# Side-chain substitutions in a minibinder against a Streptomyces carrier domain

The target is a carrier domain-containing protein from *Streptomyces filamentosus*.

Target sequence: MTPSPRSATAAPTQEEATALVAGLLARLLELSPQDVDPGIPVSAYGIDSATSTLLAHEIEDACGIAVDLELLLGGPTVAEIAAEVTAGSRPARP

Starting minibinder sequence: SMRELARRFNIVLEEAKRIAPGLKEKYREAFIFSLEELKEEFNNAKSLAEAQALFEQLQRSKERVIRAVRASQ

Co-folded model of the target and the binder:
């Protein structure tokens, strides 16, 4: 069993963060997760600032990592968002 | 008609704003602000087709905030 990326001591991999963000976006847009291409800008799915705000909400709710809203409003790819999630979970190993 | 579309737009807008308190506090105001921006675009629409597209965008945002609030409970 793989622990969820929800701990400051267990940072998600880029691949784990990509799957998380893609799944959350797919749920918001009522798409299958396999229909989300991590390499294209999220704006290609027709999301607006309201939906970008909801995506930020969903990411923080799921993993406790706050993603900068200005990043999301700039139309990043899912892969770029995942990189921010991964960077935001920098381990502070005691 | 534009008048009927505007009435429907405002009804849906208020419905979405009524759901927004279910979001985490720091996203609530940003979400509402984004809906008000959409309303400004609607009011400035240059055609019925543009206004209709903006209304449909609002409807999707309402459906999405409902799902987001339910997922966080």
């Amino acid at each position: 069993m793989t622990p969820s990326p929800r701990s400051a001591t267990a940072a998600p991999t880029q691949e784990e963060a990509t799957a998380l963000v893609a799944g959350l976006l797919a749920r918001l847009l009522e798409l299958s997760p396999q229909d989300v291409d991590p390499g294209i800008p999220v704006s290609a799915y027709g999301i607006d600032s309201a939906t970008s705000t909801l995506l930020a909400h969903e990411i923080e709710d799921a993993c406790g990592i706050a993603v900068d809203l200005e990043l999301l409003l700039g139309g990043p790819t899912v892969a770029e968002i995942a990189a921010e999630v991964t960077a935001g979970s920098r381990p502070a190993r005691p | 008609s534009m008048r009927e579309l505007a009435r429907r737009f405002n009804i849906v807008l208020e419905e979405a704003k009524r759901i927004a308190p279910g979001l985490k506090e720091k996203y609530r105001e940003a979400f509402i602000f984004s809906l008000e921006e959409l309303k400004e675009e609607f009011n400035n629409a240059k055609s019925l087709a543009e206004a209709q597209a903006l209304f449909e965008q609002l409807q999707r945002s309402k459906e999405r905030v409902i799902r987001a609030v339910r997922a966080s409970q």

All structures and effects on binding described here are computed predictions, not experimental measurements.

## 1. p.Ala30Ser and p.Gln57Phe

With p.Ala30Ser and p.Gln57Phe together, predicted affinity falls sharply relative to the starting design, which remains the template (the best design so far). In the template, binder Ala30 in helix 2 grazes target Thr53 and Leu69, while binder Gln57 in helix 3 hydrogen-bonds to target Asp48. Phenylalanine cannot make that bond, but the mutant has no reliable pose, and neither substitution can be singled out.

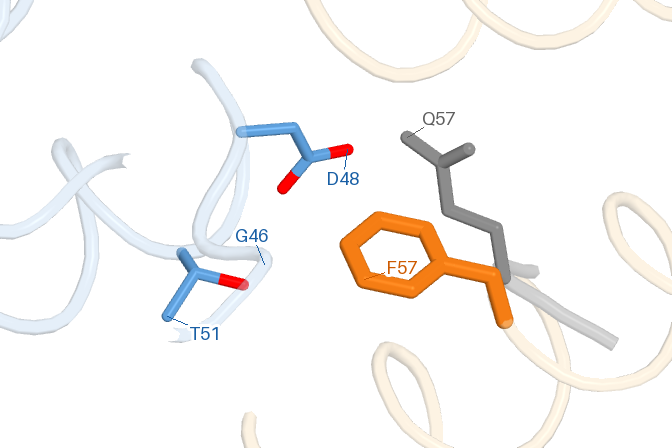
Close-up of p.Gln57Phe with target Gly46, Asp48 and Thr51, showing the old side chain in gray, the new one in orange and target residues in blue. Each close-up shows one of several predicted models, with close polar atoms joined by dashes; only those that persist from model to model count as bonds in the text.

## 2. p.Gln57Arg

The substitution p.Gln57Arg leaves predicted affinity essentially unchanged and is not retained. A salt bridge replaces the hydrogen bond to target Asp48, and target Ser49 switches its hydrogen bond from binder Ser34 to Glu37. Either polar side chain appears to be an adequate partner for the aspartate.

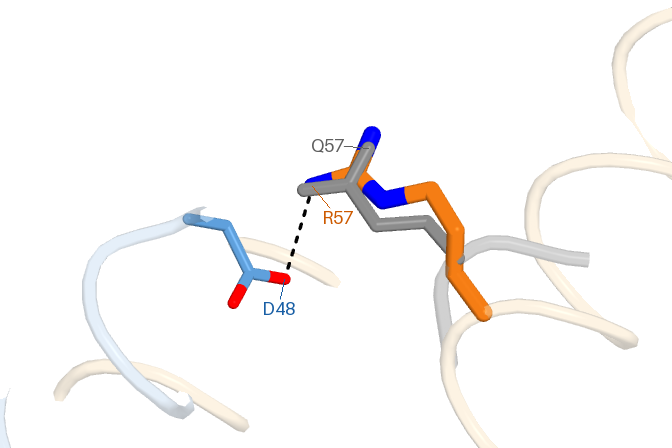
Close-up of p.Gln57Arg with target Asp48.

## 3. p.Ala30Phe

After p.Ala30Phe, the modelled interface holds steady, so the template stands. The ring packs against target Leu69, which alanine only brushes. There seems to be room for bulk here, but little reward for it.

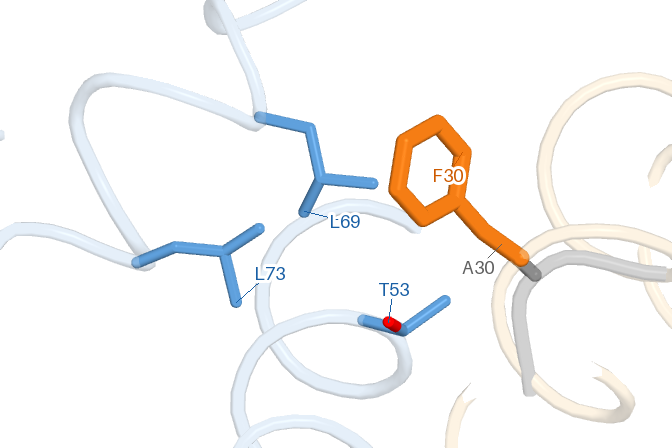
Close-up of p.Ala30Phe with target Thr53, Leu69 and Leu73.

## 4. p.Leu23Gln and p.Phe31Tyr

Combining p.Leu23Gln with p.Phe31Tyr makes the modelled interface deteriorate, and both are discarded. Binder Leu23, in a loop, and Phe31, in helix 2, both pack against target Leu54. Their replacements lose that contact, although Gln23 still meets target His57 and Tyr31 still meets target Ala50. More polar groups plausibly cover the leucine less well, but the cost cannot be divided between them.

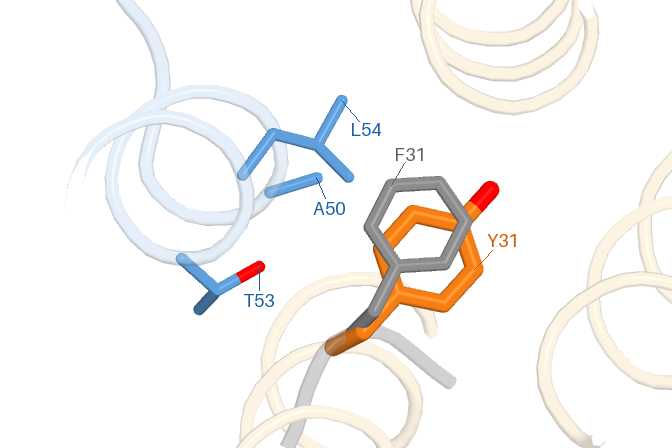
Close-up of p.Phe31Tyr with target Ala50, Thr53 and Leu54.

## 5. p.Tyr27Arg

The single substitution p.Tyr27Arg causes a large fall in predicted affinity and is rejected. Binder Tyr27, in helix 2, lies against target Thr53, Ala56 and His57 and hydrogen-bonds to target Glu60. The mutant cannot be placed with confidence, so any explanation is tentative: a flexible, charged side chain may be a poor cover for this helical face, even with a glutamate nearby.

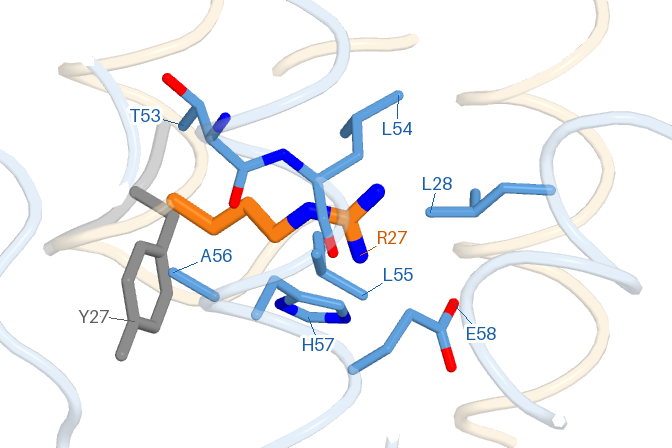
Close-up of p.Tyr27Arg, laid onto the earlier design's pose, with target residues including Thr53, Ala56 and His57.

## 6. p.Ile19Asn

With p.Ile19Asn, predicted affinity rises, and this mutant becomes the template. Binder position 19, in helix 1, has no persistent target contact before or after. Elsewhere, binder Ser72 gains a hydrogen bond to target His57, while binder Lys24 stops packing on that histidine and binder Tyr27 leaves target Thr53. These shifts do not clearly explain the gain, which may be an indirect effect on the binder's conformation.

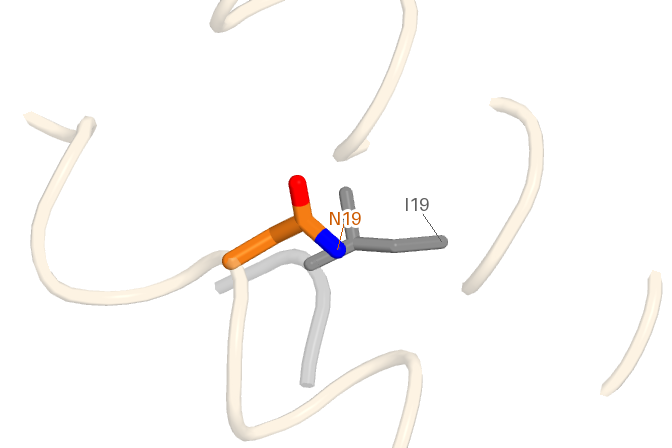
Close-up of p.Ile19Asn, with no target residue near enough to be drawn.

## 7. p.Gln57Phe

Introduced alone into the new template, p.Gln57Phe lowers predicted affinity and is dropped. The ring rests against target Asp48 where glutamine offers a hydrogen bond. Since arginine is tolerated here, the likely problem is a nonpolar group covering a carboxylate, rather than size. This substitution may therefore contribute to the loss in mutant 1.

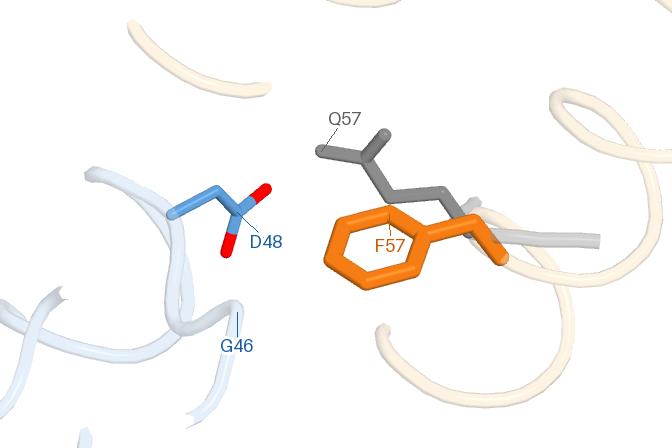
Close-up of p.Gln57Phe with target Gly46 and Asp48.

## 8. p.Ser61Ile and p.Ala68Val

When p.Ser61Ile and p.Ala68Val are made together, the modelled interface improves, and both join Asn19 in the template. Both lie in binder helix 3. Ser61 only skims the target, whereas Ile61 packs against target Asp48 and Ala50. Val68 keeps the alanine's contact with target Glu58 and also reaches target His57.

Binder Arg64 now forms a salt bridge with target Asp48 as binder Gln57 lets go of it, and binder Lys24 packs on target His57 again. The branched side chains probably fill space that the smaller ones leave empty, although neither can be credited separately.

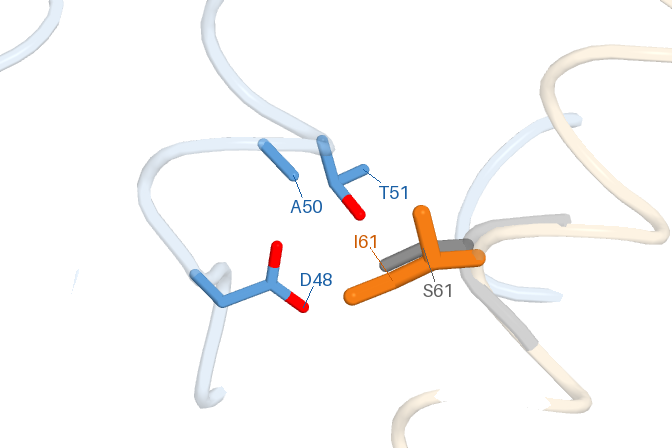
Close-up of p.Ser61Ile with target Asp48, Ala50 and Thr51.

## 9. p.Arg64Ile

Predicted affinity falls with p.Arg64Ile, and the template is kept. Binder Arg64, in helix 3, packs against target Leu28, Leu29 and Thr51, hydrogen-bonds to Thr51 and the Leu28 backbone, and pairs with Asp48. Isoleucine touches target Leu28 and Leu54 but supplies none of the polar interactions. Despite its leucines, this site seems to favor a long side chain with a hydrogen-bonding tip.

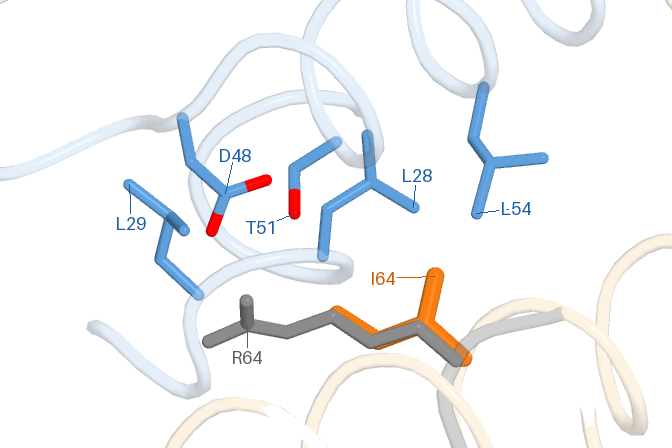
Close-up of p.Arg64Ile with target Leu28, Leu29, Asp48, Thr51 and Leu54.

## 10. p.Arg67Glu

The charge reversal p.Arg67Glu has no appreciable effect on predicted affinity and is not adopted. Binder Arg67 forms a salt bridge with target Glu30 in the starting design, but in this template it only brushes target Arg27, Leu28 and Glu30. Glutamate makes no lasting contact, so the position appears peripheral.

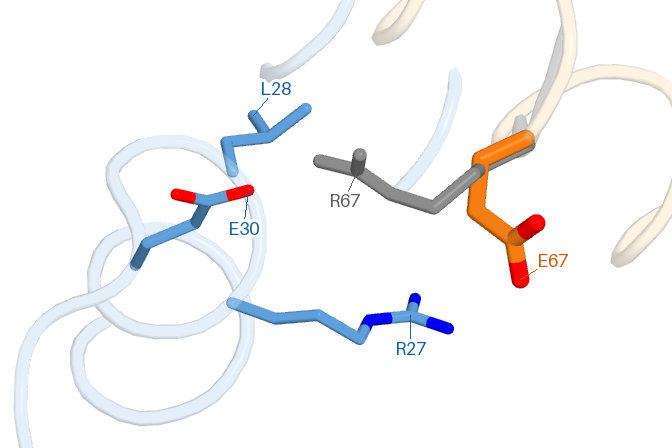
Close-up of p.Arg67Glu with target Arg27, Leu28 and Glu30.

## 11. p.Arg64Val and p.Arg67Leu

The pair p.Arg64Val and p.Arg67Leu makes the modelled interface deteriorate severely, and neither is kept. Like isoleucine, binder Val64 meets target Leu28 and Leu54 without the arginine's polar bonds, while binder Leu67 has no stable target contact. Mutants 9 and 10 point to position 64 as the likelier cause, though a contribution from Leu67 is not excluded.

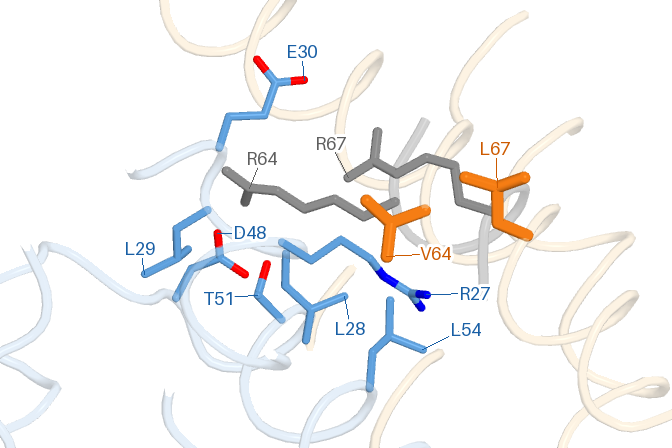
Close-up of p.Arg64Val and p.Arg67Leu with target residues including Leu28, Glu30, Asp48, Thr51 and Leu54.

## 12. p.Phe31Tyr and p.Arg64Lys

Together, p.Phe31Tyr and p.Arg64Lys leave predicted affinity level, and the template stays. Binder Tyr31 preserves packing against target Ala50 and Leu54. This hints that Gln23 is the costlier change in mutant 4, although the backgrounds differ.

Binder Lys64 loses the bonds to target Asp48 and the Leu28 backbone, yet still packs on target Leu28 and Thr51 and hydrogen-bonds to the latter. The threonine bond may thus be what separates arginine and lysine from the branched replacements.

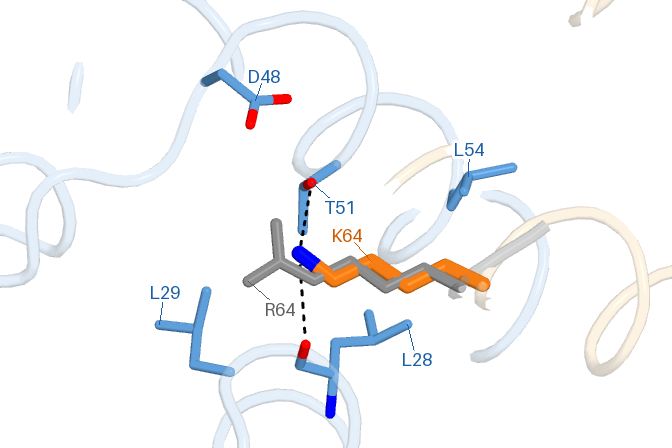
Close-up of p.Arg64Lys with target Leu28, Leu29, Asp48, Thr51 and Leu54.

## 13. p.Arg64Tyr

With p.Arg64Tyr, the modelled interface deteriorates, so arginine is retained. The tyrosine packs against target Leu28, Thr51, Leu54 and Glu58, and hydrogen-bonds to Glu58 and the Leu55 backbone. However, it gives up the arginine's polar bonds, including that to target Thr51, and binder Ile61 loses contact with target Asp48. The new interactions apparently do not replace a flexible, positive donor at the threonine.

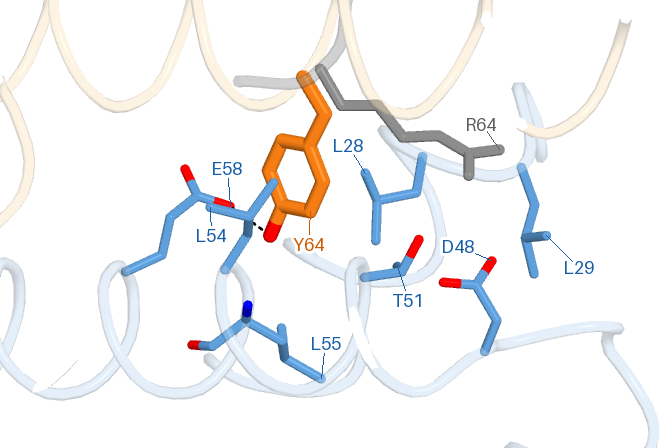
Close-up of p.Arg64Tyr with target residues including Leu28, Thr51, Leu54, Leu55 and Glu58.

## 14. p.Ile61Met and p.Arg64Ile

A steep fall in predicted affinity follows p.Ile61Met with p.Arg64Ile, and the mutant is set aside. Binder Ile64 again touches only target Leu28 and Leu54. Binder Met61 keeps contact with target Ala50 but trades Asp48 for Thr51. The loss exceeds that from p.Arg64Ile alone, suggesting that unbranched methionine fits less well than isoleucine, at least when Arg64 is absent.

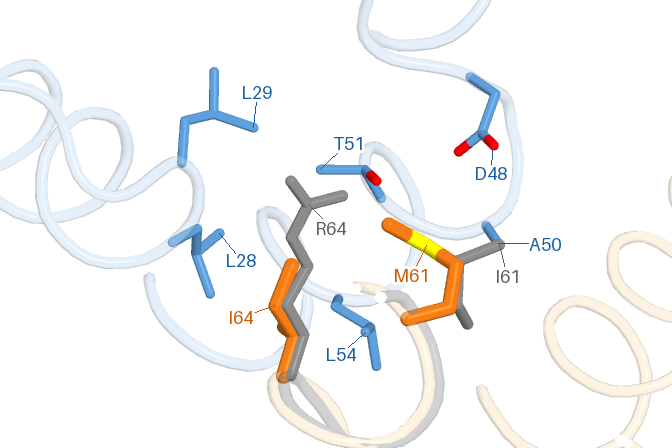
Close-up of p.Ile61Met and p.Arg64Ile with target residues including Leu28, Asp48, Ala50, Thr51 and Leu54.

## 15. p.Ser34Arg

The modelled interface is about as good with p.Ser34Arg as without it, and the template is unchanged. At this helix 2 position, arginine keeps the serine's packing against target Ser49 and Ala50 but lacks its hydrogen bond to Ser49. That bond seems dispensable, although added contacts from binder Tyr27 to target Thr53, Ala56 and Glu60 may compensate.

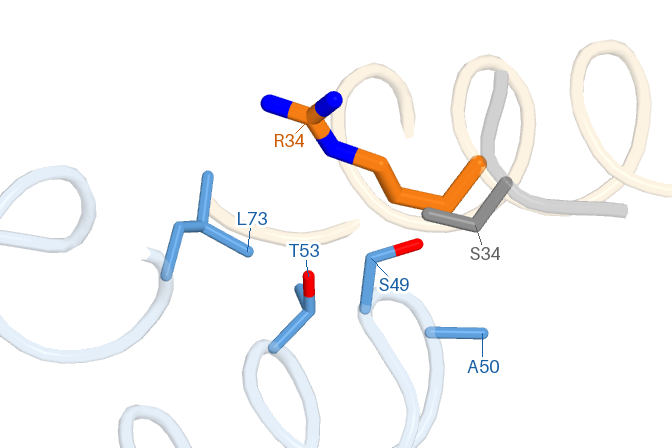
Close-up of p.Ser34Arg with target Ser49, Ala50, Thr53 and Leu73.

## 16. p.Ser34His and p.Gln57Arg

Pairing p.Ser34His with p.Gln57Arg leaves predicted affinity much the same, and neither is carried forward. Binder His34 loses the hydrogen bond to target Ser49 but packs on Ser49, Ala50 and Leu73. Binder Arg57 lies against target Asp48, which Gln57 scarcely reaches in this template, without forming the salt bridge of mutant 2. Both positions appear to accept larger polar residues without benefit.

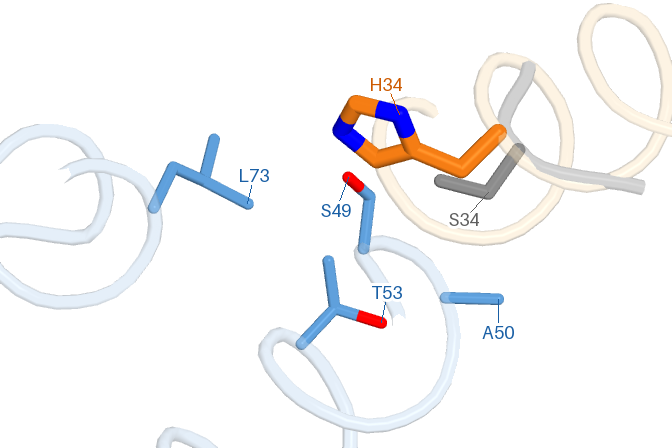
Close-up of p.Ser34His with target Ser49, Ala50, Thr53 and Leu73.

## 17. p.Lys26Asn and p.Tyr27Ile

With p.Lys26Asn and p.Tyr27Ile, predicted affinity is effectively unaltered, and the template stands. Target Glu60 loses both its salt bridge with binder Lys26 and its hydrogen bond with binder Tyr27. Asn26 merely grazes target Leu69, while Ile27 packs against target Thr53, Ala56, His57 and Leu69. Read alongside p.Tyr27Arg, this suggests that position 27 chiefly needs hydrophobic bulk, and that broader packing may offset the lost polar bonds.

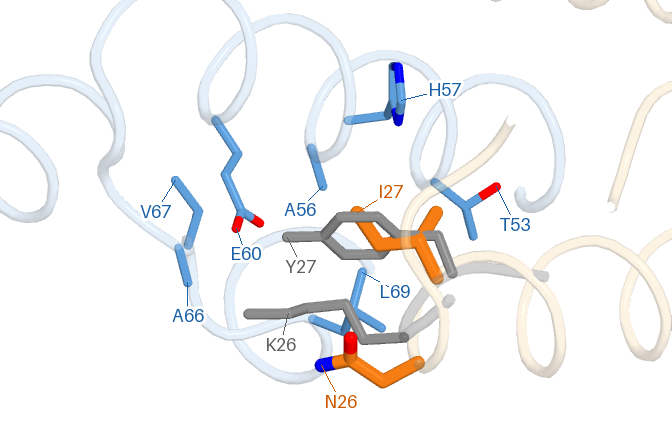
Close-up of p.Tyr27Ile and p.Lys26Asn with target residues including Thr53, Ala56, His57, Glu60 and Leu69.

## 18. p.Ile61Val and p.Ala71Arg

The combination of p.Ile61Val and p.Ala71Arg produces no clear change in the modelled interface and is not adopted. Binder Val61 keeps contact with target Ala50 but not Asp48, which also loses its salt bridge with binder Arg64. In helix 3, binder Ala71 barely reaches target Asp61, whereas Arg71 forms salt bridges with target Glu58 and Asp61 and presses against the like-charged target Arg27. Gains and losses may cancel, or each may be small.

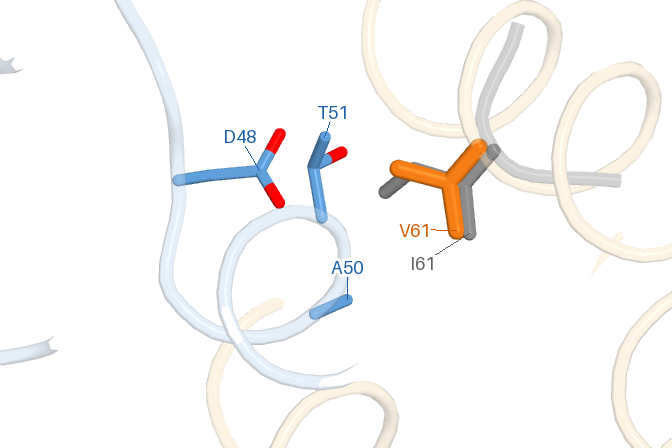
Close-up of p.Ile61Val with target Asp48, Ala50 and Thr51.

## The resulting design and the target's preferences

The best design is mutant 8, which carries p.Ile19Asn, p.Ser61Ile and p.Ala68Val. Its interface is modelled with confidence, and its predicted affinity is far above that of the starting design.

Final minibinder sequence: SMRELARRFNIVLEEAKRNAPGLKEKYREAFIFSLEELKEEFNNAKSLAEAQALFEQLQRIKERVIRVVRASQ

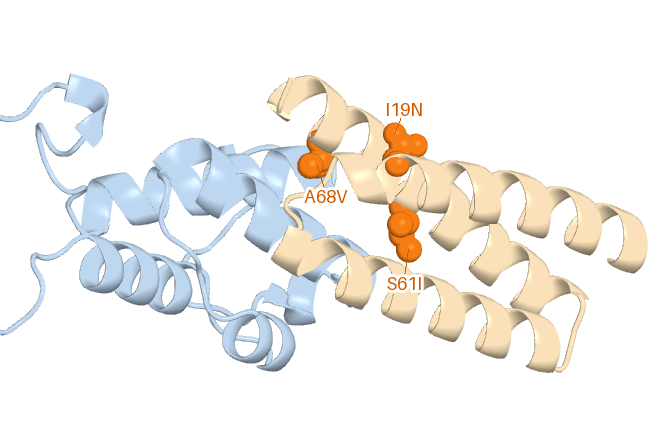
The whole final complex, with the target in pale blue, the binder in pale orange and side chains that differ from the start as orange spheres.

The predictions favor hydrophobic cover for the target's helical face from Ala50 to His57. Binder Leu23, Phe31 and Val65 surround target Leu54, while position 27 covers target Ala56 and His57 with tyrosine or, alongside Asn26, isoleucine. Branched residues at binder positions 61 and 68 are favored as a pair, as is Asn19, for reasons the contacts leave unclear.

The clearest polar preference is at binder position 64, for a long, positive side chain that packs on target Leu28 and hydrogen-bonds to target Thr51. Arginine serves, as does lysine in the one combination tried. Binder Lys24 and Lys26 complement target Asp61 and Glu60, although the Lys26 pairing appears replaceable. Changing binder position 30 to phenylalanine, or 34 and 67 to other polar residues, brings no predicted gain.

The predictions disfavor arginine at binder position 27, phenylalanine at 57 beside target Asp48, and branched or aromatic residues at 64. Less certainly, they also argue against glutamine at 23 and methionine at 61.